The target is phosphoenolpyruvate--glycerone phosphotransferase from Vibrionaceae.

Target sequence: MNNPISLVIVSHSRLVAQGVADMATQIVTDAVPIAWTGGASDGQLGCNADAIYDAITSVWSPAGVAIFVDMGSTELNSEVAIDMLSPEKAKVVRIIDAPLVEGVIVASYKAVAGGSLKQVELAANELNHAGG

Starting nanobody, numbered sequentially along its chain: ELQLVESGGGLVQAGGSLTVSCAASGRTSNINVMGWSRQAPGKERELVAGITGGWKETYADSVKGRFTISRDNAKNTLYLQMNSLKPEDTAMYYCAAARQAGGLLLERESYDYWGQGTQVTVSG

Folding the sequences together gives this model.
Amino acid sequence: MNNPISLVIVSHSRLVAQGVADMATQIVTDAVPIAWTGGASDGQLGCNADAIYDAITSVWSPAGVAIFVDMGSTELNSEVAIDMLSPEKAKVVRIIDAPLVEGVIVASYKAVAGGSLKQVELAANELNHAGG
Amino acid sequence: ELQLVESGGGLVQAGGSLTVSCAASGRTSNINVMGWSRQAPGKERELVAGITGGWKETYADSVKGRFTISRDNAKNTLYLQMNSLKPEDTAMYYCAAARQAGGLLLERESYDYWGQGTQVTVSG
């Protein structure tokens, strides 16, 4: 696979973001770029748009970047981070509507198999339905 | 497995310049963070510079303005250009890397792979 999509994992908790990233890495090994971020600078629960921007740019791929968030303000700060990107880079970055852990796992399997950003989004979105 | 090998260390006079290099080999795909640390005799290892795949550079205050980190992805090589060297920059310099991006660039825990080091000695 020449240009896999990248995964970005965002949580209010540093340890949650890192742990989900570890699970994804065990699926994709070195084939799919992964970044994670979480927590405030003091180690408390929180979310930082600058850190999300840094995570996106560290793994940005023209094939796409799928962002997974845990709740509310991480989604809002991810939107802010996307707005900080150049328009060219931002157009292939999407926040995926899926549960954080299960969404990242499904996305990992799709991405390592060569799935496009859209295919990853559709597979992860199915987790929100009874048949998902 | 990913291997990191440093080179370019040596003896240099205070005020001088030196570039150290780190060659990555083995499983080199998706190395999204690289950095340089150093360990002076009797001191703890400290991160002095880090760089992400997005080209964000971070430097310790002790080297800011004097050191420049860069990487060449085509050659799988990391560089540290050190200018205005001082005797206190004398240390073993270690290359570090991680596949995941997410940890703080100047924290040891953010790096999973380490080289064996190259000695930089600043006289005067």

Every structure and every change in binding described here is a computed prediction, not a measurement.

## Trial 1: Positions 30 and 54

Problem: What does N30G+G54N, in CDR1 and CDR2, do to the starting nanobody?

Solution: Predicted affinity falls sharply, and no reliable binding pose emerges. Binder Asn30 hydrogen-bonds to the backbone of target Asp30 and Ala31 and rests against Pro33, whereas glycine has no side chain to offer. Binder Gly54 only grazes target Thr57 and Ser58. Either substitution could be responsible, and the starting design remains the incumbent.

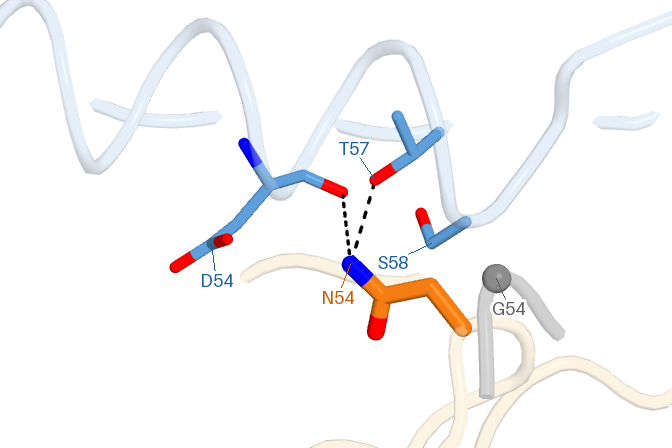
G54N beside target Asp54, Thr57 and Ser58, with the old side chain in gray, the new in orange and target residues in blue. Each close-up shows one of several predicted models, with close polar atoms joined by dashes; a bond that most other predictions lack is treated as absent in the text.

## Trial 2: Positions 100 and 102

Problem: How does CDR3 respond to Q100T+G102S?

Solution: The pair is computed to be strongly unfavorable. Binder Gln100 lies against target Ala21 and Trp36, hydrogen-bonding to Thr25, Trp36 and the Ala21 backbone, while binder Gly102 just brushes Trp36. Threonine shortens the reach and serine restricts the backbone, but without a dependable model of the variant, neither can be singled out.

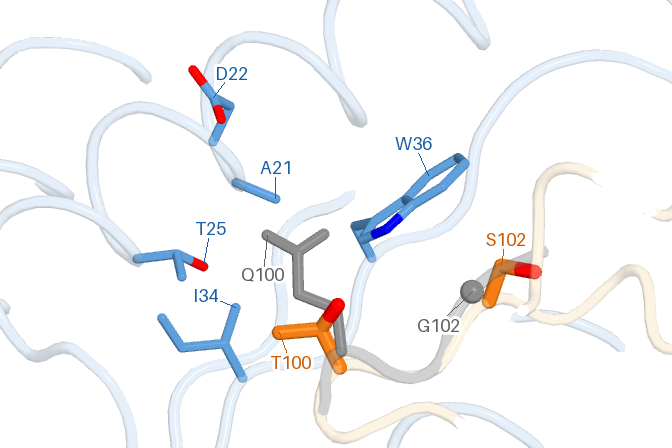
Q100T+G102S near target Ala21, Thr25, Ile34 and Trp36.

## Trial 3: Positions 27 and 30

Problem: R27K+N30R adds positive charge to CDR1. What follows?

Solution: A steep fall in predicted affinity follows, and the binder cannot be placed with confidence. In the incumbent, Arg27 forms a salt bridge with target Asp30, and binder Asn30 bonds to the backbone of the same target loop. Extra charge near that acidic residue is apparently not enough, perhaps because side-chain shape also matters.

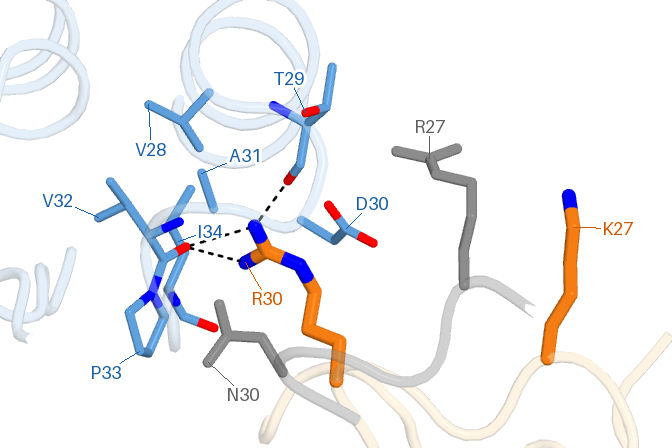
R27K+N30R at the target loop containing Asp30, Ala31 and Pro33.

## Trial 4: Positions 99 and 104

Problem: What is the effect of R99K+L104W, which keeps a charge and enlarges a hydrophobic residue in CDR3?

Solution: It is computed to be highly unfavorable, with no trustworthy pose. Binder Arg99 lies against target Asp30 in a salt bridge, and binder Leu104 skims target Arg14. Lysine may fail to reproduce arginine's broad, flat contact, or tryptophan may be too bulky.

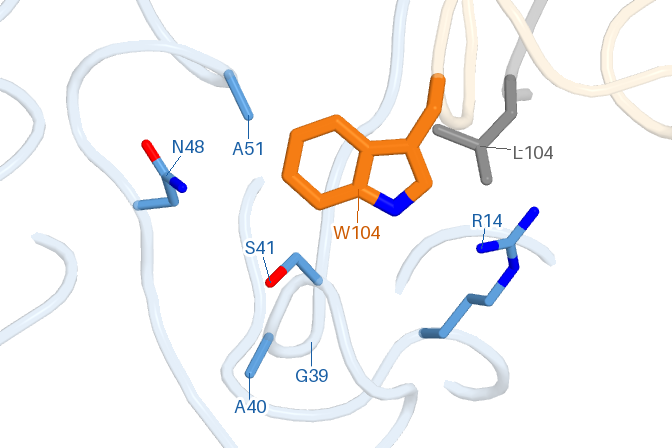
L104W near target Arg14, Gly39, Ala40 and Asn48.

## Trial 5: Positions 29 and 101

Problem: S29R+A101L enlarges a side chain in both CDR1 and CDR3. Which way does the prediction move?

Solution: Predicted affinity rises, and this variant becomes the incumbent. Binder Arg29 replaces serine's hydrogen bonds to target Asp30 with a salt bridge. Binder Leu101 keeps alanine's backbone pairing with target Trp36, gives up Ile34 and Ala35, and reaches Asp54 and Ser58 on a target helix. Either the charge pair or the longer reach might help.

Elsewhere, binder Asn32 moves from target Val59 to Ser58, binder Thr52 hydrogen-bonds to target Thr57, and binder Trp55 meets target Lys89. Binder Asn30 and Lys56 lose their packing against target Pro33 and Asp54, respectively.

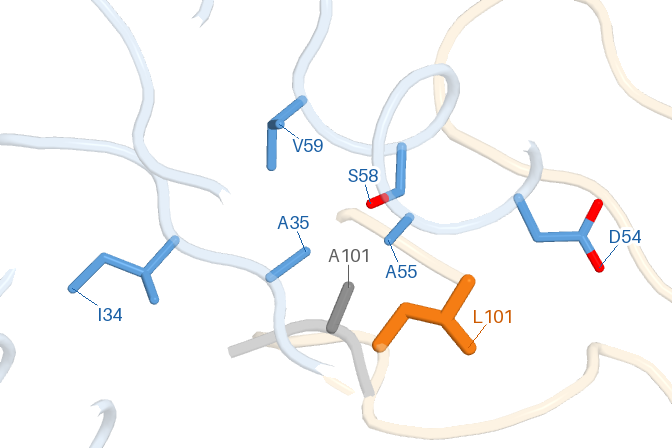
A101L among target Ile34, Ala35, Asp54 and Ser58.

## Trial 6: Positions 30 and 107

Problem: What happens when N30G+E107D trims two side chains of the new incumbent?

Solution: Predicted affinity is essentially unchanged, so the incumbent stays. Binder Asn30 gives up its hydrogen bond to the target Asp30 backbone, and position 107 loses a glancing contact with target Arg14. The backbone of binder Leu105 gains a hydrogen bond to target Asp54. The lost contacts seem either minor in this setting or offset by that gain.

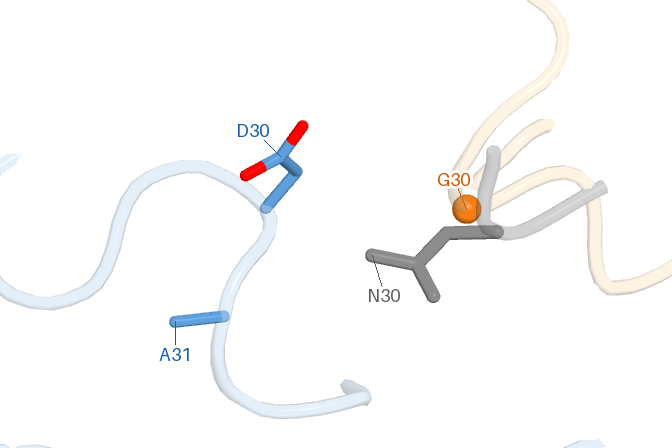
N30G beside target Asp30 and Ala31.

## Trial 7: Positions 53 and 55

Problem: How does G53F+W55F, which puts two phenylalanines into CDR2, fare?

Solution: Predicted affinity falls a long way, and the model settles on no convincing pose. Binder Gly53 sits at the edge of target Thr57 and Ser58, where a ring might crowd the helix. Binder Trp55 spreads across target Thr57, Trp60 and Lys89, a surface that the smaller phenylalanine may cover less well.

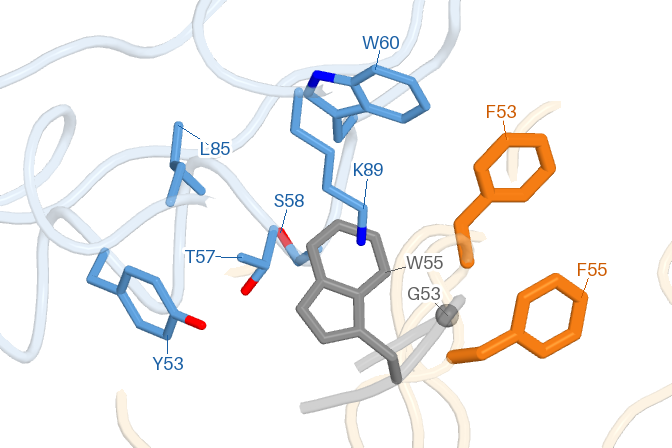
G53F+W55F near target Thr57, Ser58, Trp60 and Lys89.

## Trial 8: Positions 30, 100 and 102

Problem: With Arg29 and Leu101 now in the binder, what does N30G+Q100T+G102S do?

Solution: The combination is computed to be very unfavorable, leaving the pose unresolved. The incumbent's Gln100 hydrogen-bonds to target Thr25 and Trp36, and its Gly102 backbone bonds to target Arg14. Since N30G is tolerated alongside E107D in trial 6, suspicion falls on the CDR3 pair shared with trial 2.

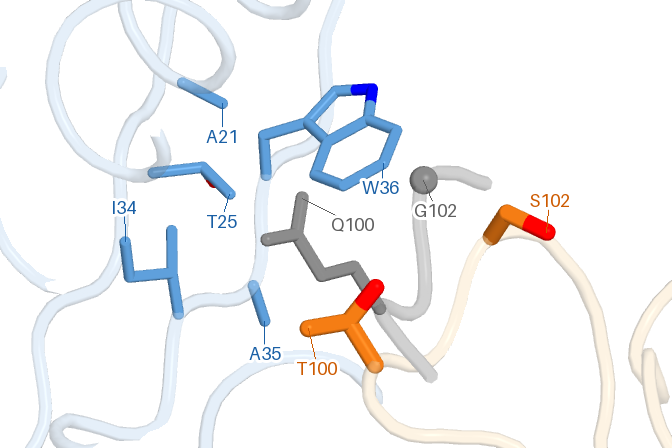
Q100T+G102S facing target Thr25, Ile34, Ala35 and Trp36.

## Trial 9: Positions 100, 101 and 103

Problem: Q100T+L101V+G103D brings two beta-branched residues and an acid into CDR3. What is the result?

Solution: The set is computed to be favorable and is carried forward, with a shifted pose. Binder Thr100 keeps the hydrogen bond to target Thr25 and the contact with Ile34, but lets go of Trp36. Binder Val101 pairs its backbone with target Ile34 as well as Trp36, and nestles against Ala35 and Ser58. Where Gly103 hardly reaches the target, Asp103 lies against Trp36 and Thr37 and hydrogen-bonds to Thr37 and the Gly38 backbone.

Binder Asn30, Asn32 and Lys56 regain their original packing, while the Thr52 and Trp55 contacts gained in trial 5 disappear. Beta-branched residues favor extended backbones, which may suit pairing with the target strand, but no substitution is isolated. Threonine's acceptance here points toward G102S as the likelier problem in trials 2 and 8.

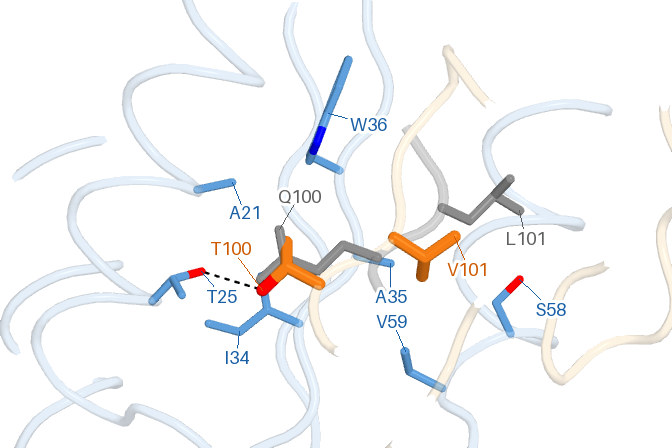
Q100T+L101V alongside target Thr25, Ile34, Ala35, Trp36 and Ser58.

## Trial 10: Positions 99 and 100

Problem: What comes of R99Y+T100Q, which introduces an aromatic ring and restores glutamine?

Solution: Predicted affinity falls. Binder Tyr99 touches target Thr25 and Thr29 as well as Asp30, and CDR1 gains hydrogen bonds to target Thr29 and Asp30. However, binder Gln100 reaches target Trp36 without keeping the Thr25 hydrogen bond, and binder Val101 and Leu104 lose their packing against target Ser58 and Trp36, respectively. These losses, or the missing positive charge near target Asp30, may outweigh the new contacts.

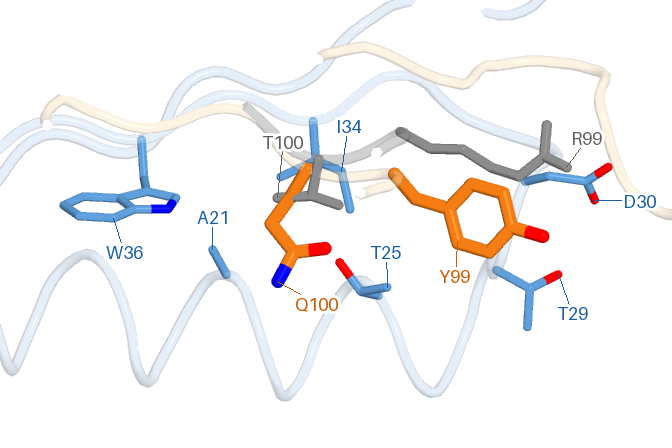
R99Y+T100Q near target Thr25, Thr29, Asp30 and Trp36.

## Trial 11: Positions 56, 100 and 102

Problem: Each substitution in K56R+T100N+G102S is chemically modest. How do they add up?

Solution: Together they are computed to be strongly unfavorable, and no credible complex results. They alter binder Lys56, salt-bridged to target Asp54, and binder Thr100, hydrogen-bonded to target Thr25. Serine again replaces binder Gly102 beside target Trp36, making it a recurring suspect, though the others could contribute.

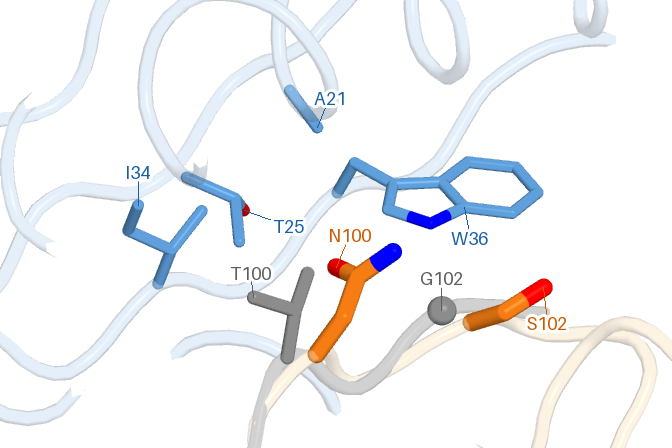
T100N+G102S laid onto the incumbent's pose, near target Thr25, Ile34 and Trp36.

## Trial 12: Positions 30, 32 and 102

Problem: How does a more hydrophobic surface, made by N30F+N32L+G102V, perform?

Solution: There is a large fall in predicted affinity, with no pose firm enough to interpret. Binder Asn30 and Asn32 touch target Pro33 and Val59, respectively, both plausible partners for nonpolar groups. Yet phenylalanine cannot hydrogen-bond through its side chain as asparagine can, and valine at 102 may forbid a loop shape that glycine allows.

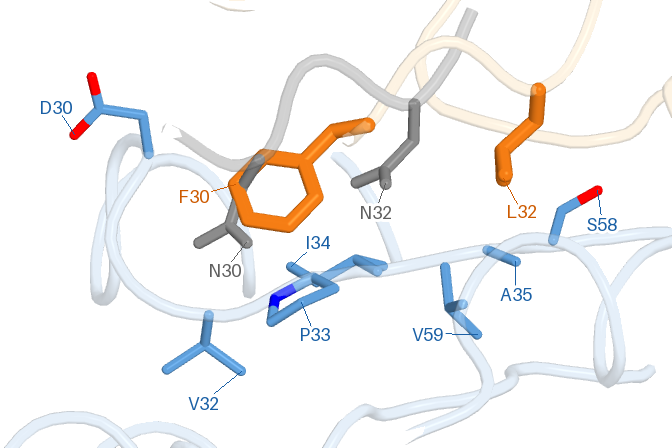
N30F+N32L beside target Asp30, Pro33, Ser58 and Val59.

## Trial 13: Positions 29 and 107

Problem: R29S+E107D restores a starting serine and shortens an acid. What does this do?

Solution: Predicted affinity rises, giving a new incumbent. Binder Arg29 by now only skirts target Pro4, Asp30 and Ala31, and none of Ser29, Glu107 or Asp107 holds a lasting target contact. The contacts do not explain the gain, though they show that the salt bridge from trial 5 is already gone.

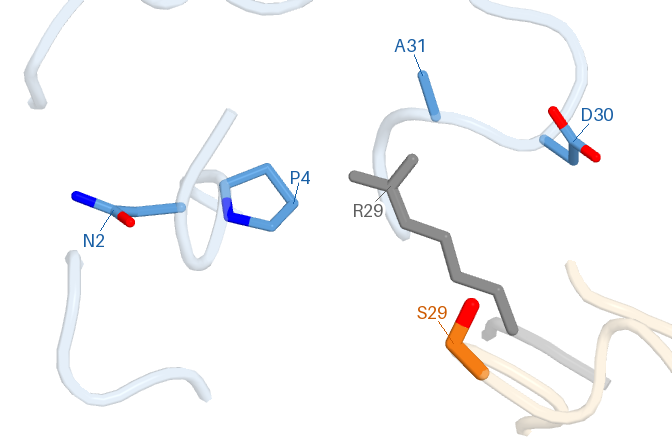
R29S near target Pro4, Asp30 and Ala31.

## Trial 14: Positions 32 and 103

Problem: What follows when N32G+D103G places glycines in CDR1 and CDR3?

Solution: The pair is computed to be highly unfavorable. Binder position 32 loses target Val59, and Gly103 merely brushes target Trp36, without aspartate's hydrogen bonds to Thr37 and Gly38. Binder Thr100 also loses its bond to target Thr25, and binder Leu104 its packing against target Arg14, suggesting a loosened CDR3. New CDR1 contacts with target Thr29 and Asp30 do not compensate.

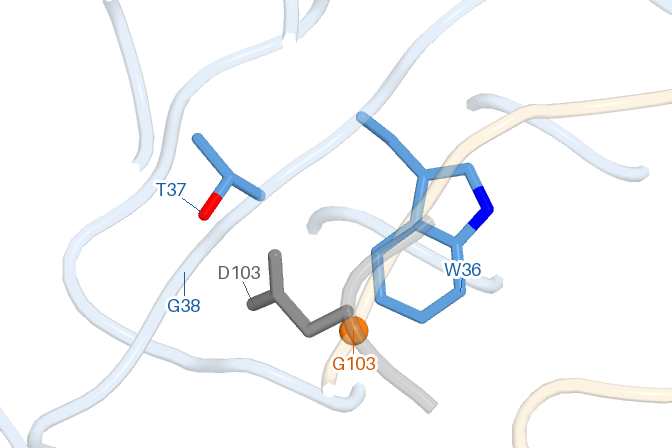
D103G beside target Trp36, Thr37 and Gly38.

## Trial 15: Positions 56 and 103

Problem: K56V+D103G removes a positive and a negative charge. Where does that leave the design?

Solution: Predicted affinity falls steeply, and the binder adopts a different pose. Its Val56 touches target Val59 in place of lysine's salt bridge to Asp54, while its Gly103 only grazes target Trp36 and Ser58. Net charge is preserved, but specific polar contacts that may orient the binder are gone.

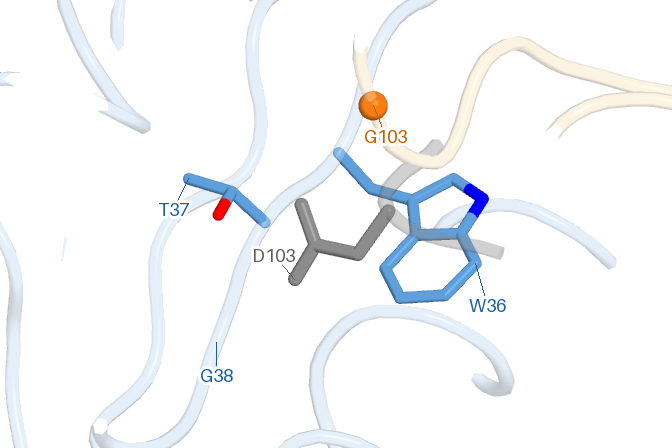
D103G opposite the target strand residues Trp36 to Gly38.

## Trial 16: Positions 54 and 103

Problem: What is the balance when G54N+D103G adds a side chain in CDR2 and removes one in CDR3?

Solution: The exchange is computed to be very unfavorable. Binder Asn54 hydrogen-bonds to target Thr57 and rests against it and Ser58, and binder Ser29 meets target Asp30. However, position 103 loses its hold on the target strand, and binder Leu104 slips from target Arg14. Three large losses share D103G, which suggests that aspartate matters, although it is never removed alone.

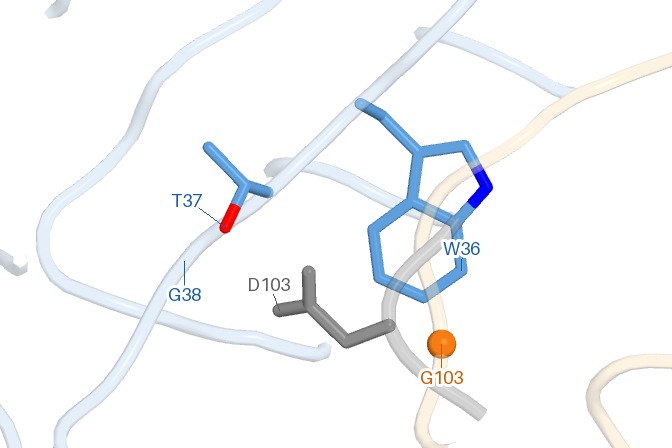
D103G with target Trp36, Thr37 and Gly38.

## What this target wants

The best design comes from trial 13. It carries Q100T+A101V+G103D+E107D relative to the start, and its predicted affinity is far higher, with moderate confidence in the modelled interface.

Final sequence: ELQLVESGGGLVQAGGSLTVSCAASGRTSNINVMGWSRQAPGKERELVAGITGGWKETYADSVKGRFTISRDNAKNTLYLQMNSLKPEDTAMYYCAAARTVGDLLLDRESYDYWGQGTQVTVSG

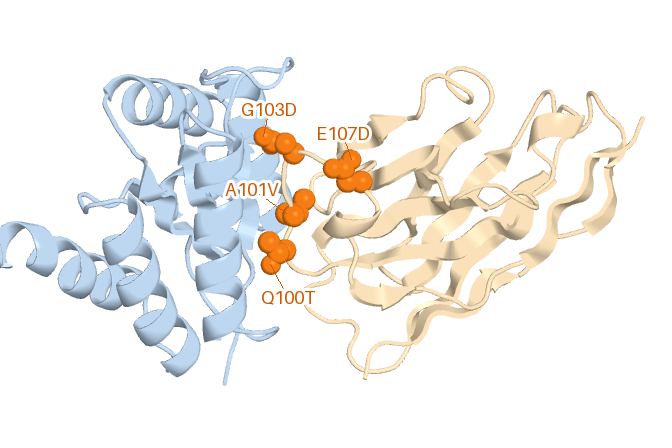
The final complex, with the target in pale blue, the binder in pale orange and side chains that differ from the start as orange spheres.

The predictions favor a CDR3 that runs along the target strand from Ile34 to Gly38. It uses a short polar threonine at 100 to bond with target Thr25, a compact hydrophobic valine at 101 whose backbone pairs with target Ile34 and Trp36, and an aspartate at 103 to accept hydrogen bonds from target Thr37 and Gly38. Binder Leu104 adds packing against target Arg14 and Trp36.

Around this core, the favored design keeps basic side chains by the target's acids: Arg27 and Arg99 at Asp30, and Lys56 at Asp54. Binder Asn30 and Asn32 rest against target Pro33 and Val59, while positions 29 and 107 need no lasting contact.

The predictions argue most consistently against replacing binder Gly102 or returning Asp103 to glycine, though both lessons are inferred from combined substitutions. They also disfavor trading CDR3's hydrogen bonds for extra contacts in CDR1 or CDR2.